User: How can a binder grip a surface where greasy side chains lie among charged and polar ones? The site is mostly strands, on the FAD-binding PCMH-type domain of Rickettsia typhi UDP-N-acetylenolpyruvoylglucosamine reductase.

Target: KVGGNAEIFFKPFDSADLKSFLIQNNKKLPITTFGSGSNIIIRDGGIEGVVIKLGKNFNNIEFLDNHLIVGSSCLNYNLAKFCQANAISGFEFLVGIPGTIGGGVVMNAGAYGSAFQDIIVQIEALDFLGNFLTFTNKEIGFKYRGNNLPKDLILLKAIFKANKG

Starting nanobody: EVQLVESGGGLVQPGGSLRLSCAASGFIFILYPMSWVRQAPGKGLEWVATIYIDGSITDYVDSVKGRFTISRDNAKKSLYLQMNSLRAEDTAVYYCAKQDRNNPNDFSRGQGTLVTVSS

The two are predicted to dock like this:
């Protein structure tokens, strides 16, 4: 199809599926991403391009080696509850932040005197060409309600320093 | 300090299989992409495969696609390379490599393990 008259809805199975799509697309079609809780209706005759939604296979929480490895689609509330259930301190403020981990990173979201910049070690992302990239806390360049990350990234996971007890 | 200890090399006939292992210590394993590189006799280092921190994302050099599988066990801090359908040209010392961030020239490697595919 030449020249987009309809959006293509894509819900990748996992990061490898997403990477394969990005490589094949090679920036031919514009990409729009949205987080959980947002509703986008795919309509014929609308904006050209692909709408990507990262589903439940991108919302996992793992606690390993004193770090939390959390999918970008995980709700902030769900991470807070996970940490409460596992006696992991420092994540309580997330109950006050609606939305996903990915959104929280992008906005450097905060509550009760804490913000994402205070807990993030590293993020993992794909660019729109399918290149895998990591960014440390410093490289993210957190600022008030923002960051210095390159444009056109799809955040996959955030990694937080966390100690039990 | 970073320590990478490769094992599992040996002599195998063409068409055979080997599984290489790498035990990692001295760094937070889950923060880094890991690679296998190899050095054939008389040649320079060749990149073979990379597995990213998201273990579902892998890349391979074309010559091993479909024959080799890279994997990692983050709990055991271990990297693996399953090598099937081995060919004489796969003969090399295989090294486990830790890639430091997005800079491919920043890597650490172990001592290597020799794989010999003898026809």
């Amino acid at each position: 199809k030449v020249g987009g008259n309809a959006e293509i809805f894509f819900k990748p199975f996992d990061s490898a599926d997403l990477k394969s799509f990005l490589i094949q697309n090679n920036k031919k079609l514009p990409i729009t991403t949205f987080g959980s809780g947002s509703n986008i209706i795919i309509r014929d005759g609308g904006i050209e391009g692909v709408v990507i939604k990262l589903g439940k296979n991108f919302n996992n929480i793992e606690f390993l080696d004193n770090h939390l490895i959390v999918g970008s689609s995980c709700l902030n509330y769900n991470l807070a509850k996970f940490c409460q259930a596992n006696a992991i301190s420092g994540f309580e403020f997330l109950v006050g932040i609606p939305g996903t981990i990915g959104g929280g990173v992008v906005m450097n979201a905060g509550a009760y005197g804490s913000a994402f910049q205070d807990i993030i070690v590293q993020i993992e992302a794909l660019d729109f060409l399918g290149n895998f990239l990591t960014f440390t806390n410093k490289e993210i360049g957190f600022k008030y309600r923002g960051n210095n990350l390159p444009k056109d990234l799809i955040l996959l996971k955030a990694i937080f320093k966390a100690n039990k007890g | 300090e970073v320590q990478l200890v490769e094992s599992g090399g040996g002599l195998v006939q063409p068409g055979g299989s080997l599984r290489l292992s790498c035990a990692a210590s001295g760094f937070i394993f889950i923060l880094y992409p890991m690679s296998w590189v190899r050095q054939a006799p008389g040649k320079g280092l060749e990149w073979v495969a990379t597995i990213y921190i998201d273990g579902s994302i892998t890349d391979y050099v074309d010559s091993v696609k479909g024959r080799f599988t890279i994997s990692r066990d983050n709990a055991k801090k271990s990297l693996y390379l399953q090598m099937n359908s081995l060919r004489a040209e796969d003969t090399a010392v295989y090294y486990c490599a830790k890639q430091d961030r997005n800079n491919p020239n920043d890597f650490s490697r172990g001592q290597g393990t020799l794989v010999t595919v003898s026809s």

Advisor: It has to cover the hydrophobic patches while leaving polar groups either a partner or access to water. Every structure here, and every gain, loss or tie, is computed rather than measured. Each mutant is made from the best design so far, the template.

User: Binder I57 rests against target S15, K19 and F132. How does I57→L compare with the template in affinity?

Advisor: It matches closely in the prediction, so I57 stays. Leucine meets the same residues, which suggests that either shape fits.

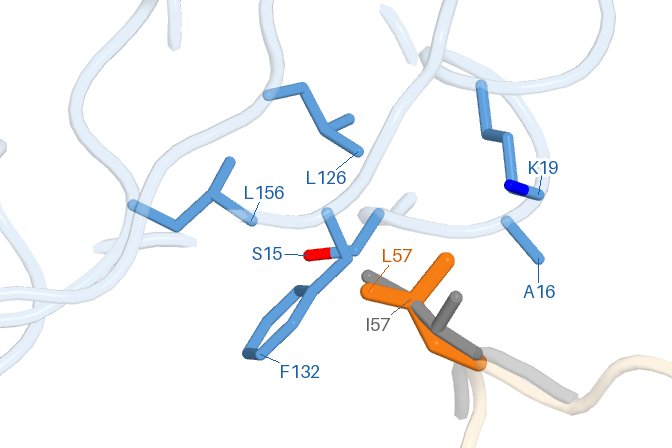
I57→L near target S15, K19 and F132, with the old side chain gray, the new one orange and target residues blue. Each close-up shows one of several predicted models, with close polar atoms joined by dashes; the discussion ignores those that don't recur across predictions.

User: Binder I28 lies against target H67. How does I28→Q change affinity?

Advisor: The prediction lowers it, and I28 stays. Glutamine still meets target H67, but neighboring contacts shift: binder I30 and L31 gain partners while losing target I69 and I159, which may be the cost.

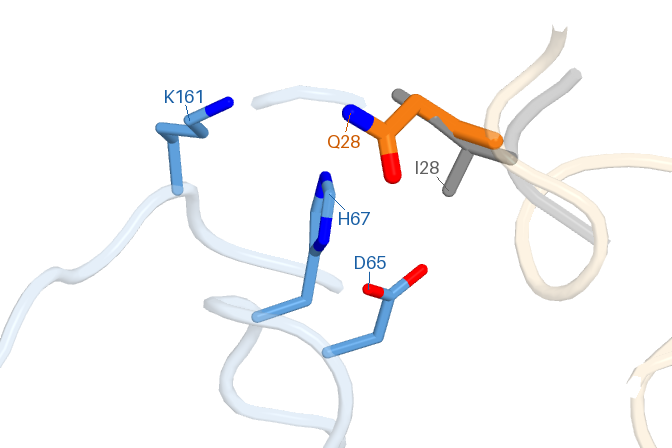
I28→Q beside target D65 and H67.

User: Binder Y52 contacts target F132. What consequence does Y52→N have for binding?

Advisor: Predicted binding becomes stronger, and this mutant becomes the template. Asparagine keeps that contact and hydrogen-bonds to target E124. A small amide may fit beside this carboxylate better than a bulky ring.

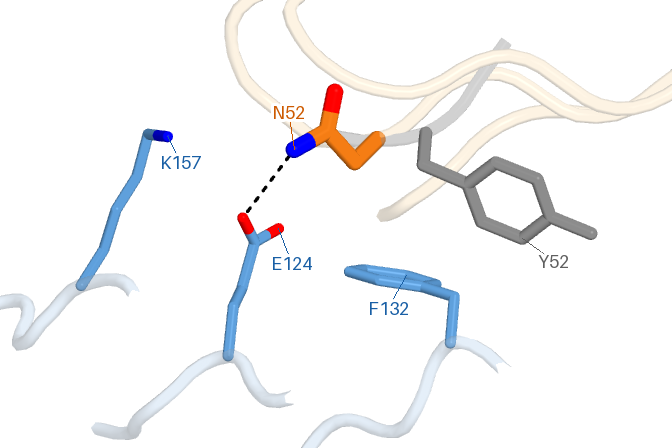
Y52→N with target E124, F132 and K157.

User: Binder I28 touches target H67; I30, target L64, D65 and H67; and I53, target I69, I159 and E124, the last with a backbone hydrogen bond. Binder N105 has no steady partner. How does I28→T + I30→L + I53→T + N105→G compare?

Advisor: It is predicted to outperform the template, and all four changes carry forward. Binder T53 hydrogen-bonds to target E124, which binder N52 releases, and touches target F132. Binder L30 covers target L64, H67 and I69, while T28 only grazes the target and G105 stays free. The hydroxyl plausibly suits the acid, but no single change can take the credit.

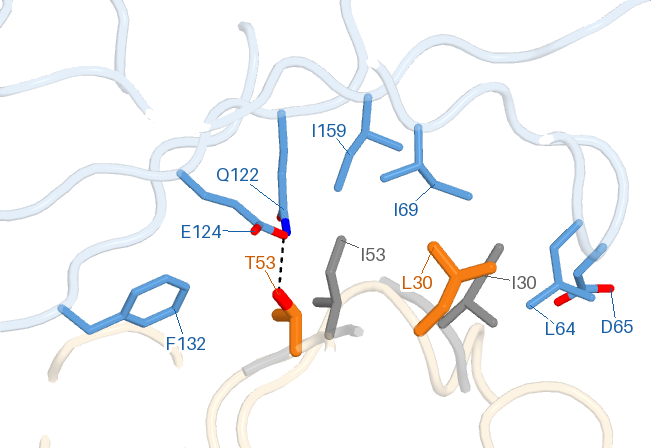
I30→L + I53→T among target L64, I69, E124 and F132.

User: Binder R101 hydrogen-bonds to target Q122 and T134 and leans on T136. How does R101→Q change affinity?

Advisor: It is expected to leave it about unchanged, so R101 stays. Glutamine keeps the bond to target T134, suggesting that the charge is dispensable in this template.

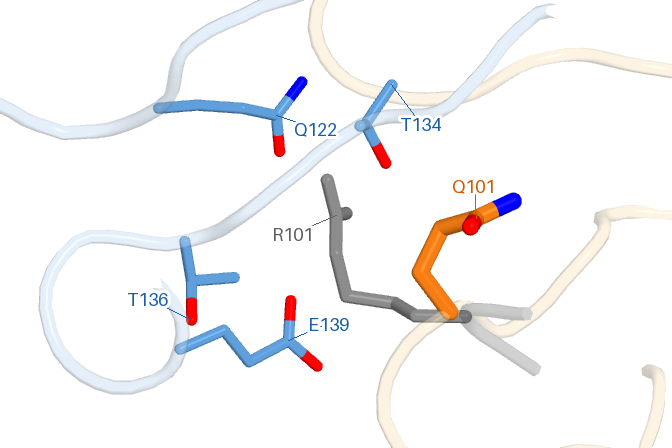
R101→Q near target Q122, T134 and T136.

User: Binder R101 has those same contacts, T28 grazes target D65 and H67, and binder Q99 and D106 lack steady partners. What does T28→I + Q99→L + R101→P + D106→A do to binding?

Advisor: Little, by the prediction, so the template holds. Binder I28 meets target H67, proline skims target T134, and binder N102 hydrogen-bonds to target E139. Gains may offset losses.

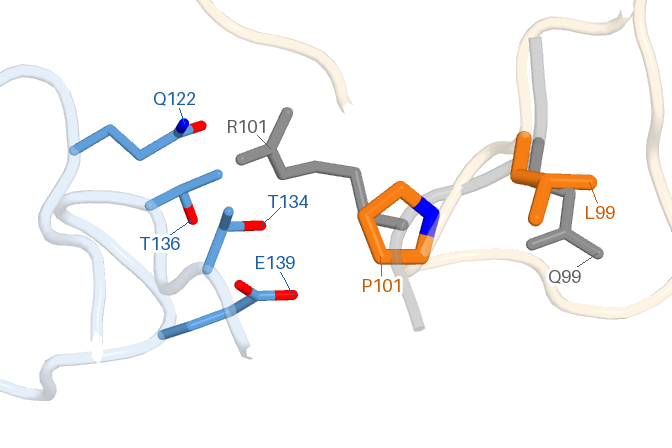
R101→P + Q99→L with target Q122, T134 and E139.

User: Binder I57 now touches target S15, K19 and L126. How does I57→L compare on this template?

Advisor: The computed affinities are close, and I57 remains. Leucine trades target L126 for A16 and F132, apparently an even exchange.

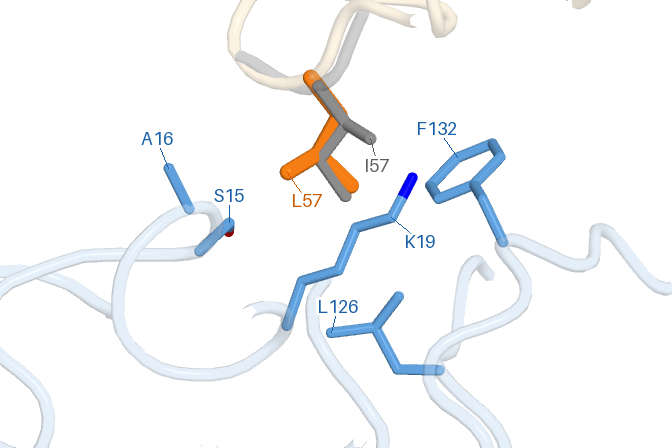
I57→L among target A16, K19, L126 and F132.

User: How does R101→H change affinity, given the arginine's bonds to target Q122 and T134?

Advisor: Predicted affinity hardly moves, so the template stands. Histidine hydrogen-bonds to target E139 instead, which may compensate.

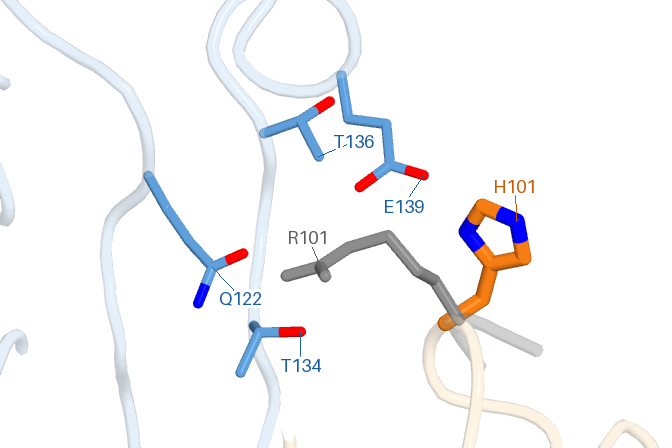
R101→H near target Q122, T134 and E139.

User: Binder T53 hydrogen-bonds to target E124 and touches F132. What consequence does T53→V have?

Advisor: Modelled binding becomes weaker, so T53 stays. Valine still touches target E124 but loses the bond and the F132 contact. Because it is nearly threonine's shape, with a methyl in place of the hydroxyl, that hydroxyl probably matters.

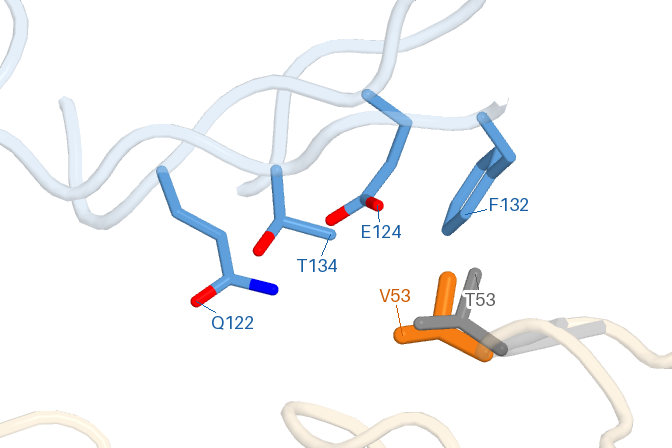
T53→V beside target E124 and F132.

User: Binder L30 covers target L64, H67 and I69. Binder I57 and R101 sit as before, and D100 has no steady partner. How does L30→F + I57→L + D100→E + R101→P compare?

Advisor: It is predicted to fall short, and none of it is kept. Phenylalanine retains the same partners, leucine repeats its trade, and glutamate stays free. Proline touches target T134 without arginine's hydrogen bonds, and binder D54 nears the like-charged target E124. Either could contribute, but the effects cannot be separated.

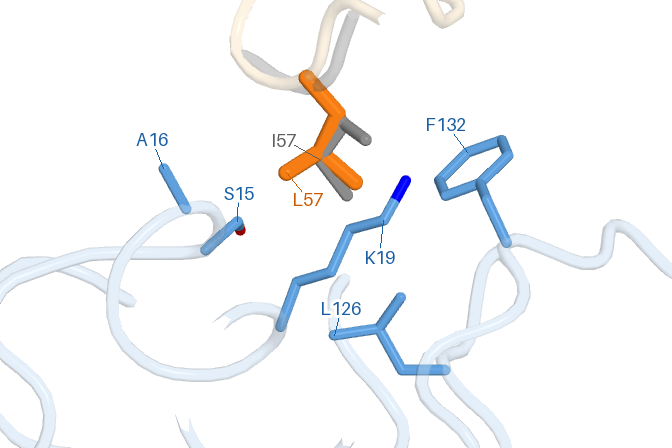
I57→L, one of the combined changes, near target S15, K19 and F132.

User: Binder N52 now contacts only target F132. How does the reversal, N52→Y, change affinity?

Advisor: It lowers the predicted affinity, so N52 stays. Tyrosine still meets target F132, but binder P33 loses target F132 and T134, and binder D54 approaches target E124. Since asparagine is favored even without its earlier hydrogen bond, size may be what counts.

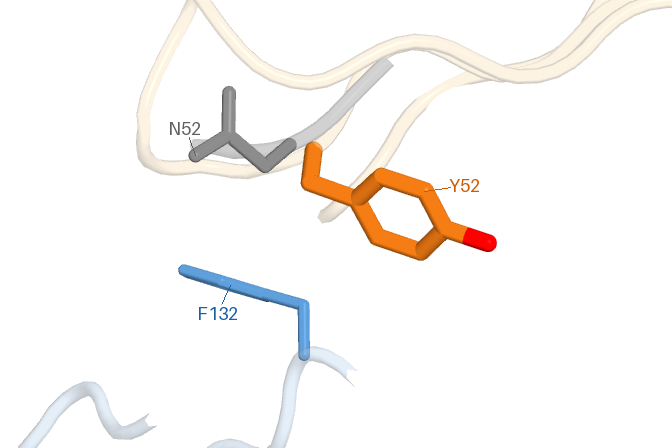
N52→Y beside target F132.

User: With binder T28 grazing the target, N52 on target F132, I57 by target K19 and D100 free, what does T28→I + N52→Y + I57→L + D100→E do?

Advisor: Computed binding is about the same, and the template stays. Isoleucine reaches target H67, tyrosine and leucine both meet target F132, and glutamate finds no partner. New hydrogen bonds elsewhere, including binder N102 to target E139, may help offset the tyrosine.

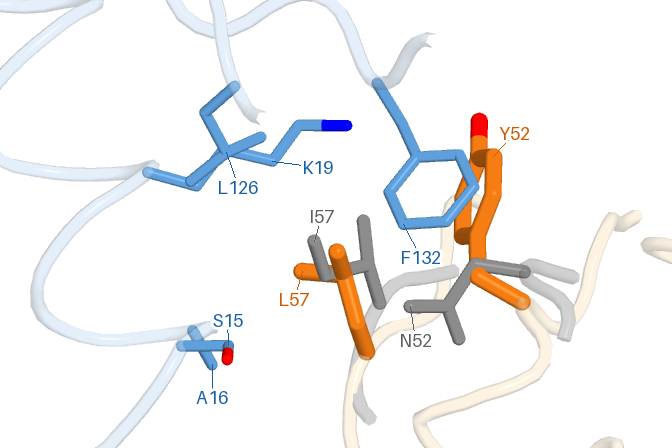
I57→L + N52→Y among target S15, K19 and F132.

User: Binder L30 sits on target L64, H67 and I69. How does L30→F alone compare?

Advisor: It is a close match in the prediction, so L30 remains. The ring covers the same residues, so this patch seems to accept extra bulk without rewarding it.

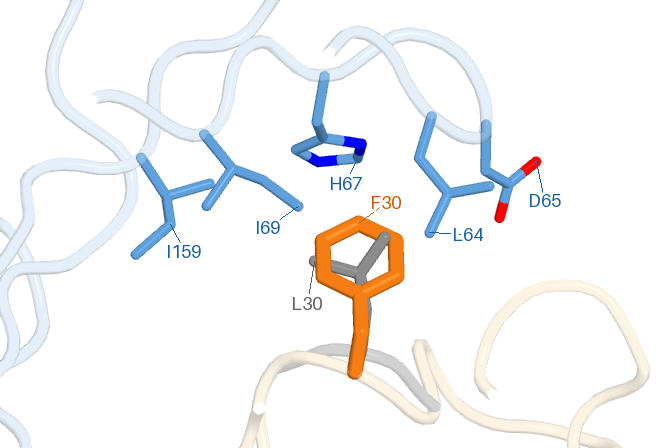
L30→F against target L64, H67 and I69.

User: Binder S56 only brushes target S15 and A16. How does S56→Y change affinity?

Advisor: It is predicted to raise it, and Y56 joins the template. Tyrosine lies against target D14, in a loop next to the helix. Its longer reach probably extends the covered surface, a gain that comes even though binder D54 moves close to target E124.

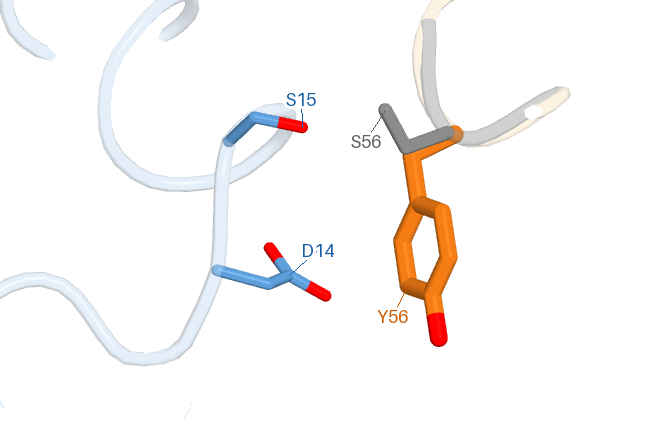
S56→Y near target D14 and S15.

User: Binder R101 now forms a salt bridge with target E139, besides contacting Q122, T134 and T136. What consequence does R101→L have?

Advisor: Predicted binding becomes far weaker, so R101 stays. Leucine touches only target T134, and salt bridges elsewhere also vanish: binder D59 to target K19, and binder K77 to target D65. That suggests a wider shift of the binder. Lost polarity alone may not explain it, since proline is tolerated in one combination on the earlier template.

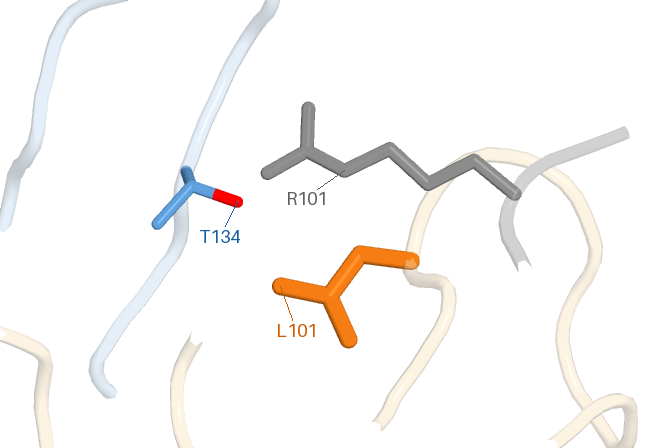
R101→L near target T134, with the old binder laid onto the new pose.

User: Which design is best overall?

Advisor: The one carrying I28→T + I30→L + Y52→N + I53→T + S56→Y + N105→G. It is predicted to bind far better than the start, with a confidently modelled interface.

Final design: EVQLVESGGGLVQPGGSLRLSCAASGFTFLLYPMSWVRQAPGKGLEWVATINTDGYITDYVDSVKGRFTISRDNAKKSLYLQMNSLRAEDTAVYYCAKQDRNNPGDFSRGQGTLVTVSS

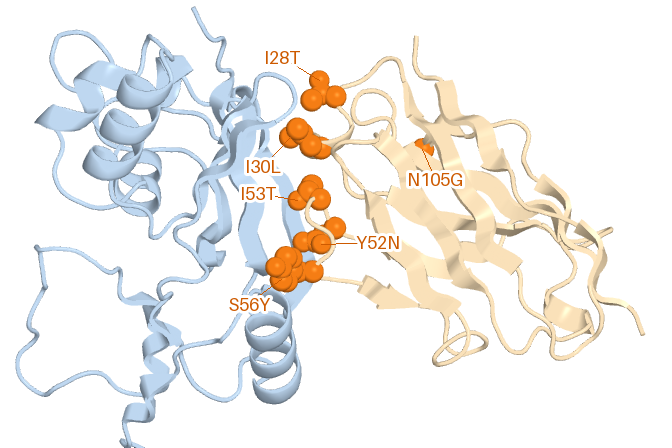
The final complex, with the target pale blue, the binder pale orange and side chains that differ from the start as orange spheres.

User: What does this target want from a binder?

Advisor: In CDR1, the predictions favor hydrophobic side chains: binder L30 over target L64, H67 and I69, and the unvaried binder L31 over target V121 and I159, with a backbone hydrogen bond to Q122.

In CDR2, they favor compact asparagine at 52 beside target F132, threonine at 53 to bond with target E124, tyrosine at 56 to reach target D14, and isoleucine or leucine at 57 against the target helix. Salt bridges join binder D54, D59 and framework K77 to target K157, K19 and D65 respectively, though no mutant tests them directly.

In CDR3, they favor keeping R101 among target Q122, T134 and E139, although glutamine and histidine match it on an earlier template. As single changes to the binder, they argue against glutamine at 28, tyrosine at 52, valine at 53 and, most strongly, leucine at 101.